# A nanobody against a restriction-modification specificity domain

The target is a type I restriction modification DNA specificity domain-containing protein from the Bacteroidota/Chlorobiota group, possibly just one domain of it.

Target sequence: MKYLLKDIATIQTGLYPSPNWLGNDVAFLQARHFDENGVLTAALLPELPLNDQTEKHLLQEGDLLFAAKGSKNFVALYRKEFGPCVASSTFLVIKLANKEVEPAYLAWFMNFPTTQKLLKGNAIGTSLPSIPKNVLQELEIDVPTPSTQHTIVKIHTLQQKATAIQMQIIELRATQIHHLLLKASQK

Starting nanobody (VHH) sequence: QVQLQESGGGLVQAGGSLRLSCAASGSIFSIDPMGWYRQAPGKEREFVATIGDEDQTHYADSVKGRFTISRDNAKNTVYLQMNSLKPEDTAVYYCAVKDADSDGPFGQAPYWGQGTQVTVSS

Modelled complex:
Amino acid sequence: MKYLLKDIATIQTGLYPSPNWLGNDVAFLQARHFDENGVLTAALLPELPLNDQTEKHLLQEGDLLFAAKGSKNFVALYRKEFGPCVASSTFLVIKLANKEVEPAYLAWFMNFPTTQKLLKGNAIGTSLPSIPKNVLQELEIDVPTPSTQHTIVKIHTLQQKATAIQMQIIELRATQIHHLLLKASQK
Amino acid sequence: QVQLQESGGGLVQAGGSLRLSCAASGSIFSIDPMGWYRQAPGKEREFVATIGDEDQTHYADSVKGRFTISRDNAKNTVYLQMNSLKPEDTAVYYCAVKDADSDGPFGQAPYWGQGTQVTVSS
């Protein structure tokens, strides 16, 4: 089944904080905190106060962050384990309203290479490309059965874990070789 | 690569009004955020007002209720309406725009204009 994103979610611009705000209650999620696949790779330190504006922008479990500005247009999934967070205004925050769509499935779909190619083909601007909110609203989402969504997410998660283990093995082998070569050179 | 041109400064009596304009040109297209800072003689440059995505606005406490920031995205121009001016508002007013590729709050390493003098006489 196909839906337009605007028909299954609301899309809100992230927070633009005041330069004068002081506080350590809420983390401020920026594009630099994520890799090109939308995986959190940096430690989060609360840097914003809890006030009327940050409270209105607090992320909820299952919210998605679309990096609309710049060369990286990934989708990240907010998880409660991140702690209280708000997203930078460089993100468009996608809040699912349709319970038949799993947040992790939507993240996978939007990060999938064919979807990414479509989104980048509609970017505007000269020096800093930006994907307009209305382009995102009109994105067609393929929504299979809940069972299929779950299977896709499961397979994708397992593939990511397998890749991470393979990279760890490569790094450990390189470390081992470096130590052996260093010992050899000292003789 | 970004050029900012401020205008609208001048001499005004206390209680009067001025409207500052700042036009952005160069490689800026749909750039947010934009804002105003000021520097009085012998003082550090201080935040006045800023406007970001979806017209999210912030003001320094000293100008809240008296100043209003607005913009025209079609012209890449930001405005500062200054009402009920006080002698303490006397300063050089600088327009600033933040490169959208930069993260963080407005005011760090922005592009600056040359400034426009505002003098409020008592």
């Amino acid at each position: 089944m196909k839906y337009l994103l605007k028909d299954i979610a609301t899309i809100q611009t992230g927070l633009y904080p005041s330069p004068n705000w002081l506080g350590n209650d809420v983390a401020f999620l920026q594009a630099r905190h994520f890799d090109e696949n939308g995986v959190l790779t940096a430690a989060l330190l609360p840097e914003l106060p809890l006030n009327d504006q940050t409270e209105k922008h607090l992320l909820q479990e299952g919210d998605l962050l679309f990096a609309a500005k710049g060369s990286k247009n990934f989708v990240a999934l907010y998880r409660k384990e991140f702690g209280p967070c708000v997203a930078s205004s460089t993100f468009l925050v996608i809040k699912l309203a349709n319970k038949e769509v799993e947040p992790a499935y939507l993240a996978w779909f939007m990060n999938f290479p064919t979807t990414q190619k479509l989104l980048k083909g509609n970017a505007i601007g000269t020096s800093l490309p930006s994907i307009p909110k209305n382009v995102l609203q009109e994105l067609e989402i393929d929504v299979p059965t809940p069972s299929t969504q779950h299977t896709i997410v499961k397979i994708h998660t397992l593939q990511q874990k397998a890749t991470a283990i393979q990279m760890q093995i490569i790094e450990l082998r390189a470390t081992q070789i470096h130590h052996l070569l260093l010992k050899a050179s000292q003789k | 690569q970004v050029q900012l041109q401020e205008s609208g400064g001048g001499l005004v009596q206390a209680g009067g009004s001025l409207r500052l304009s700042c036009a952005a040109s160069g490689s800026i297209f749909s750039i947010d955020p934009m804002g105003w800072y000021r520097q009085a003689p012998g003082k550090e440059r201080e935040f006045v007002a800023t406007i970001g995505d979806e017209d999210q606005t912030h003001y320094a406490d000293s100008v809240k209720g008296r100043f209003t920031i607005s913009r025209d995205n079609a012209k890449n121009t930001v405005y500062l309406q200054m009402n009920s001016l006080k002698p303490e508002d006397t300063a050089v007013y600088y327009c600033a725009v933040k490169d959208a590729d930069s993260d963080g709050p407005f005011g760090q390493a922005p592009y600056w204009g040359q400034g426009t003098q505002v003098t409020v006489s008592s």

The site is mostly loops: the target's G14 to W21, with Y16 in the middle, and stretches around Q30, K69, T90 and L128. T13 lies on a strand, while R32 and K133 sit in helices. Numbering is sequential along each chain and follows no antibody scheme.

Nothing here has been tested at the bench, so every structure and every effect on binding is a model's prediction. Each variant is built on, and compared with, the best design so far, called the incumbent.

## CDR2 and the Y16 loop

The first substitution is H to N at position 58, in CDR2. The histidine hydrogen-bonds to the backbone of target Y16 and S18 and lies against Y16, P17, S18 and W21. Introducing asparagine is predicted to lower binding sharply. No reliable bound structure emerges. Asparagine can form hydrogen bonds too, so the ring's reach and flat surface are probably what is missed.

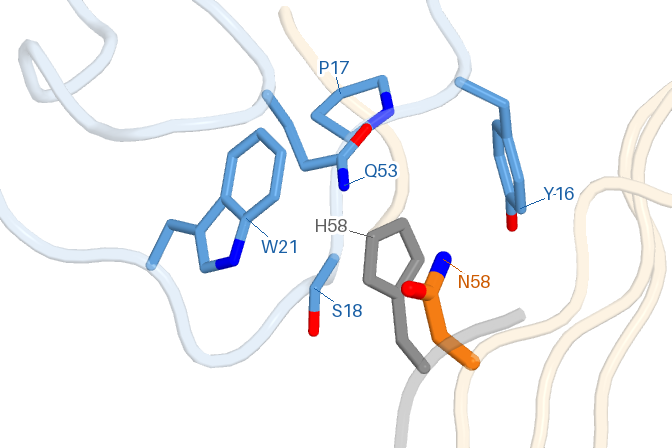
H to N at position 58 beside target Y16, P17, S18 and W21, with the old side chain gray, the new one orange and target residues blue. In every panel, a dashed line is a polar contact in that particular model; the discussion ignores those that don't recur across predictions.

The next variant pairs G to P at position 52 with F to P at position 106. G52, in CDR2, only grazes target Y16, while F106, in CDR3, rests against it. The modelled interaction loses much of its strength against the incumbent, and the nanobody cannot be placed with confidence. Proline could distort either loop, and an aromatic ring is also gone, so neither substitution can be singled out.

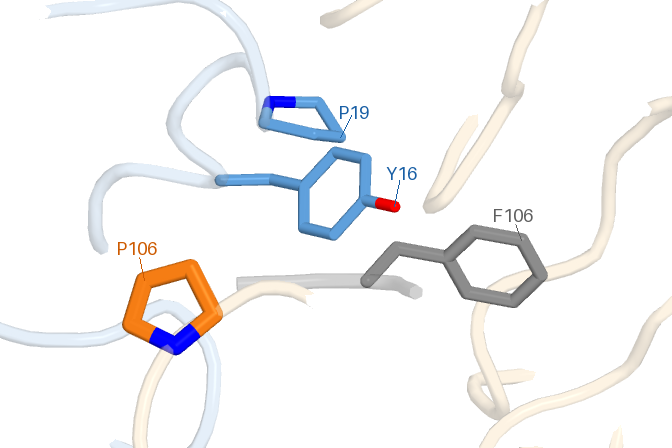
F to P at position 106 near target Y16 and P19, with the variant laid onto the earlier design's pose.

## CDR1 and the edge of CDR3

In CDR1, F to Y at position 29 adds a hydroxyl to a ring that contacts target G125. The substitution is predicted to be roughly binding-neutral. The tyrosine lies against target S127 instead, apparently trading one loop contact for a comparable one, and is not carried forward.

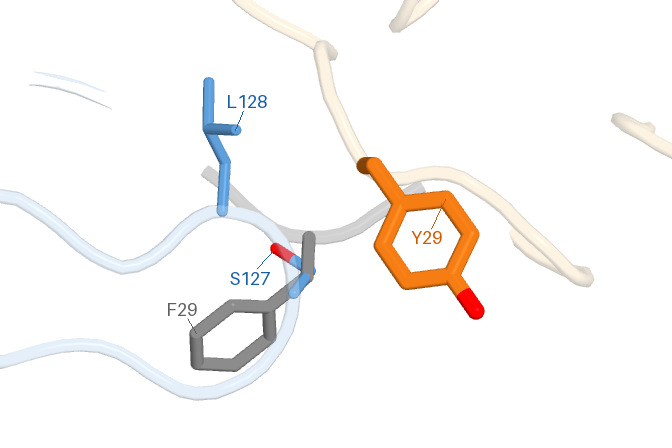
F to Y at position 29 near target S127 and L128, with the old binder laid onto the new pose.

Further along CDR1, P to T at position 33 replaces a proline that sits against target Y16. The prediction marks this variant as strongly affinity-lowering, with no dependable docking arrangement. Proline offers the tyrosine a nonpolar surface and restrains the binder's backbone, and threonine may fall short in both respects.

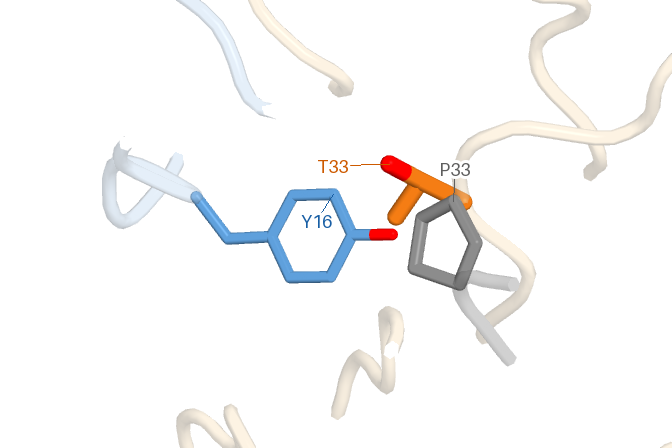
P to T at position 33 beside target Y16.

P to R at position 105 alters a CDR3 residue with no persistent target contact. It renders the binder neither more nor less potent at binding in the model. The arginine hydrogen-bonds to the backbone of target W21 and E47, but the cost of immobilizing and desolvating it may cancel that gain. The incumbent stays.

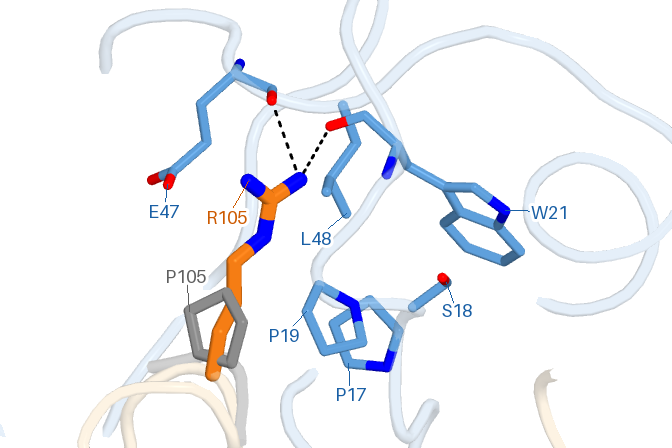
P to R at position 105 near target P19, W21, E47 and L48.

Two CDR1 substitutions come together next, F to S at position 29 and I to M at position 31. F29 contacts target G125, and I31 has no regular partner. With the pair, predicted binding improves, and this variant becomes the incumbent.

The pose shifts. Binder S29 meets target K69 and L128, while M31 settles against A68, K69, T90 and S130. Binder D53 gives up its salt bridge to target K69 and its contact with S89, but D99 and D101 now pair with that lysine, and the backbone of binder S102 hydrogen-bonds to target Q30. A smaller residue at 29 and a flexible hydrophobic one at 31 plausibly allow a closer fit, though their contributions cannot be separated.

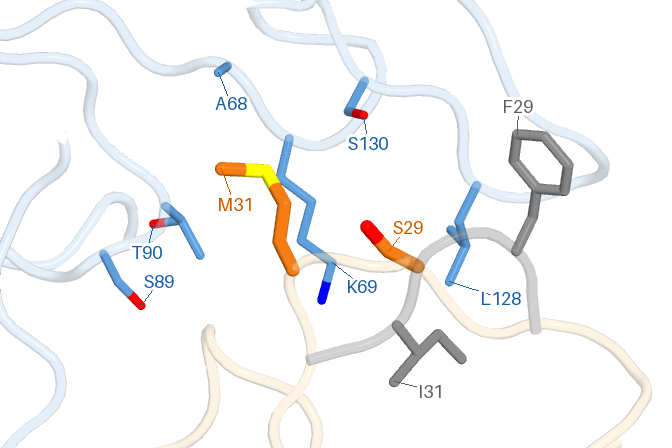
F to S at position 29 and I to M at position 31 near target A68, K69, T90, L128 and S130, with the old binder laid onto the new pose.

## Around K69 and T13

A to P at position 100 changes a CDR3 residue that brushes target Q30, K69, S88 and T90. Introducing this proline is expected to lower binding. It contacts target K69 and L128, and CDR1 gains backbone hydrogen bonds to S127 and K69. However, binder S29 loses K69, and M31 loses A68 and T90, which suggests that the ring disturbs the seating of CDR1.

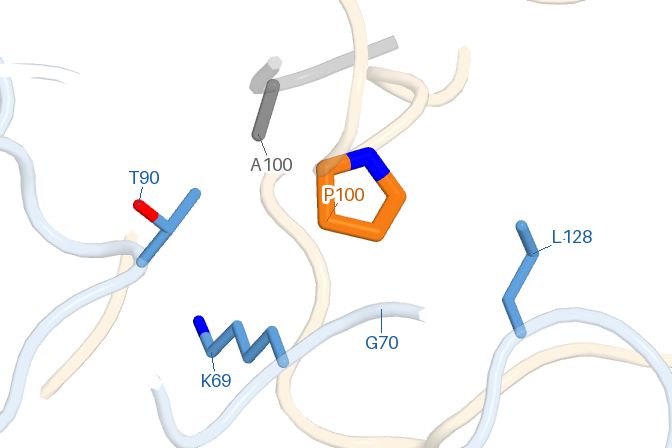
A to P at position 100 near target K69, G70, T90 and L128.

The following variant combines A to P at position 100 with E to D at position 54. Alongside the alanine's light contacts, E54 in CDR2 touches and hydrogen-bonds to target T13 and forms a salt bridge with K133. The computed interaction loses strength against the incumbent. The shorter D54 keeps T13 but misses K133, and P100 contacts L128. Binder M31 gains a backbone hydrogen bond to K69 but leaves T90, and both D99 and D101 lose K69. Since the proline is unfavorable alone, the aspartate's share is uncertain.

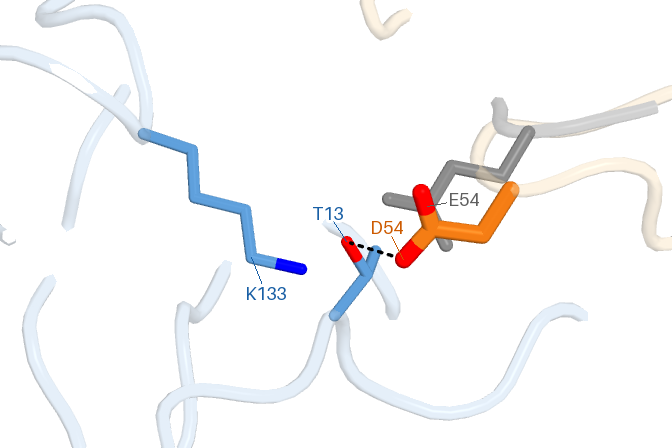
E to D at position 54 beside target T13 and K133.

Next, I to G at position 51 accompanies D to Q at position 99. I51, in CDR2, hardly reaches target Y16, whereas D99, in CDR3, forms a salt bridge with K69. The pair is a large predicted loss for binding and yields no trustworthy complex. Glutamine removes a charge facing the lysine, and glycine may deprive CDR2 of internal support. Either could be responsible.

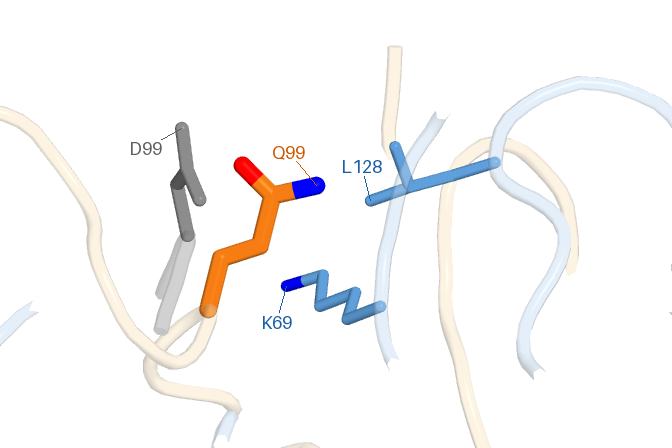
D to Q at position 99 near target K69 and L128.

## The residues surrounding Y16

P to V at position 33 revisits the CDR1 proline resting on target Y16. This variant is computed to be affinity-lowering. Valine keeps the Y16 contact and binder S27 gains one with target S127, but binder S29 and D99 lose K69, and Q56 loses L15. As threonine also fares poorly, proline's control of loop shape seems to matter beyond its hydrophobicity.

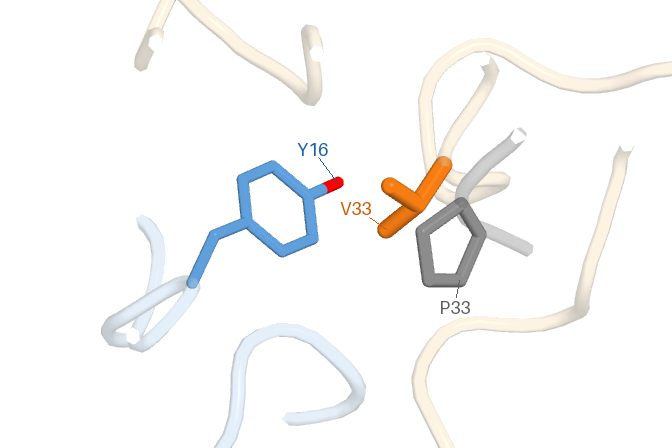
P to V at position 33 beside target Y16.

H to T at position 58 replaces the ring that now spans target Y16 through P19 and W21, still hydrogen-bonding to the backbone of Y16 and S18. It renders the binder far less potent at binding in the prediction, and no convincing pose is found. As with asparagine, a smaller polar side chain probably cannot cover the loop while reaching its backbone.

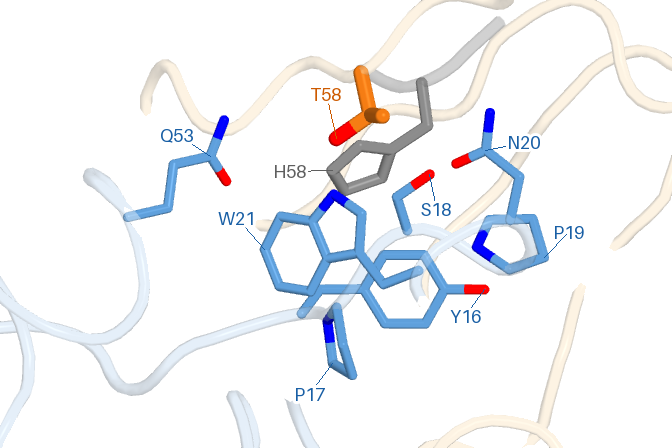
H to T at position 58 near target Y16, P17, S18, P19 and W21.

T to I at position 50 changes a CDR2 residue that both contacts and hydrogen-bonds to target Y16. With isoleucine, modelled binding weakens. The nonpolar contact survives but the hydrogen bond does not, and binder P105 loses contact with target F28, E47 and L48. The missing hydroxyl is the most direct explanation.

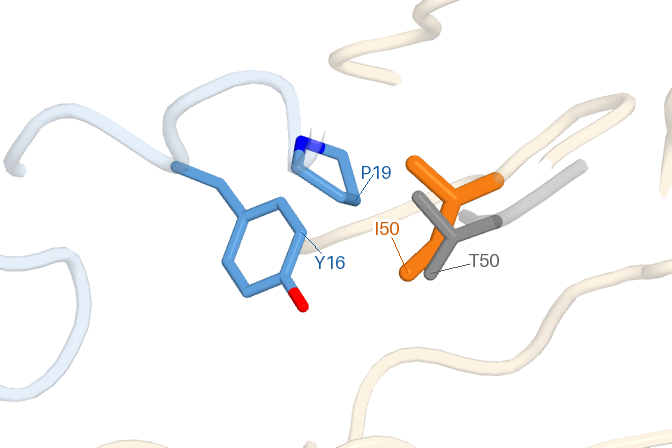
T to I at position 50 beside target Y16 and P19.

## CDR3 and CDR2 across the site

D to P at position 103 replaces a CDR3 aspartate that lies against target R32 and forms a salt bridge with it. Introducing proline is predicted to raise binding substantially, and this variant becomes the incumbent. P103 still contacts R32, without the charge pair, and binder I28 gains a backbone-to-backbone hydrogen bond with target L128. Binder G104 loses its backbone bond to target Q30, and P105 leaves F28 and E47. These contacts hardly explain so large a gain; proline may hold CDR3 in a shape suited to the site.

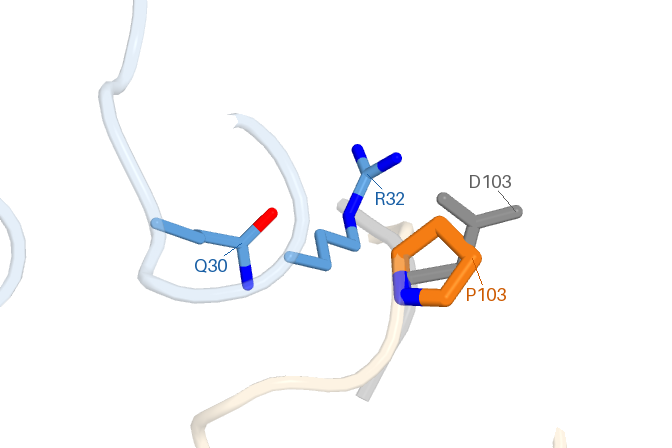
D to P at position 103 beside target Q30 and R32.

In CDR2, G to T at position 52 is paired with E to D at position 54. The glycine skims target Y16, and the glutamate engages T13 and K133. The predicted interaction loses considerable strength against the incumbent, leaving no credible bound arrangement. Threonine may crowd Y16 and aspartate may fall short of K133, but neither is tested alone.

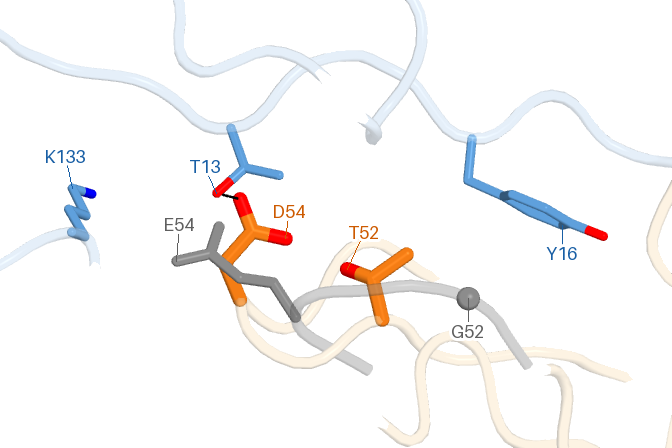
E to D at position 54 and G to T at position 52 near target T13, Y16 and K133.

Another variant joins I to M at position 51 with D to R at position 101. I51 has only marginal contact with target Y16, while D101, in CDR3, forms a salt bridge with K69 and hydrogen-bonds to T90. The combination is a large computed loss for binding, and its placement is unresolved. A positive charge facing the lysine is a likely cause, although the methionine may contribute.

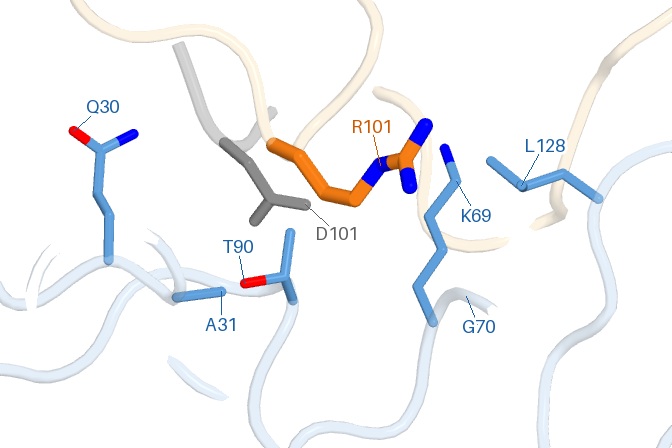
D to R at position 101 near target Q30, K69, T90 and L128.

T to Y at position 50 replaces the threonine that hydrogen-bonds to target Y16 and touches Y16 and P19. The prediction classes this variant as affinity-preserving, so the incumbent stays. Tyrosine contacts Y16, P17 and P19 and hydrogen-bonds to the backbone of Y16 and P17. Binder M31 gains a backbone bond to Y16, while H58 no longer lies against that residue. Set beside isoleucine, this suggests that hydrogen bonding matters more here than size.

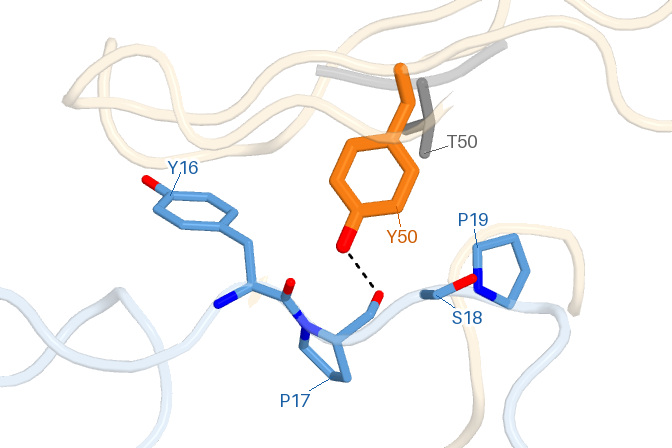
T to Y at position 50 beside target Y16, P17, S18 and P19.

## The whole interface

The best design carries F to S at position 29, I to M at position 31 and D to P at position 103. Its interface is modelled with confidence, and its predicted binding is far better than the starting nanobody's.

Final sequence: QVQLQESGGGLVQAGGSLRLSCAASGSISSMDPMGWYRQAPGKEREFVATIGDEDQTHYADSVKGRFTISRDNAKNTVYLQMNSLKPEDTAVYYCAVKDADSPGPFGQAPYWGQGTQVTVSS

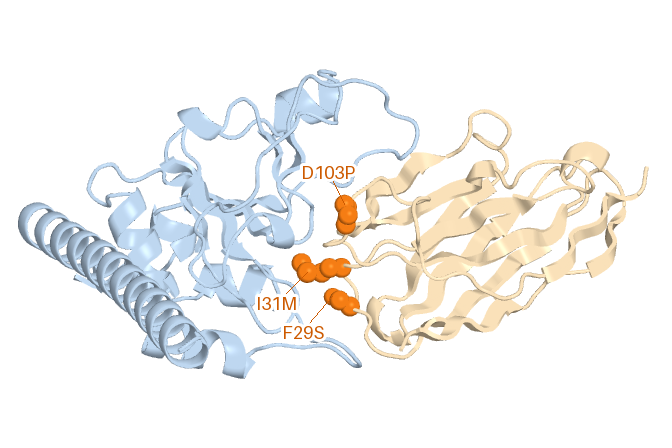
The final complex, with the target pale blue, the binder pale orange and side chains that differ from the start as orange spheres.

Along the target's Y16 loop, the predictions favor histidine at binder position 58, proline at 33 and a hydroxyl-bearing side chain at 50, with Q56 bonding to the loop's backbone. Around target K69, they favor a small S29 together with a flexible, hydrophobic M31, amid the acidic binder residues D32, D99 and D101. Binder E54 is long enough to engage both T13 and K133, and opposite target R32, proline at 103 is preferred to a salt-bridging aspartate.

The predictions disfavor small polar residues at 58, threonine or valine at 33, isoleucine at 50 and proline at 100. Replacing I51, G52 or F106, shortening E54, or removing the negative charge at 99 or 101 also looks risky, though that evidence comes only from paired substitutions.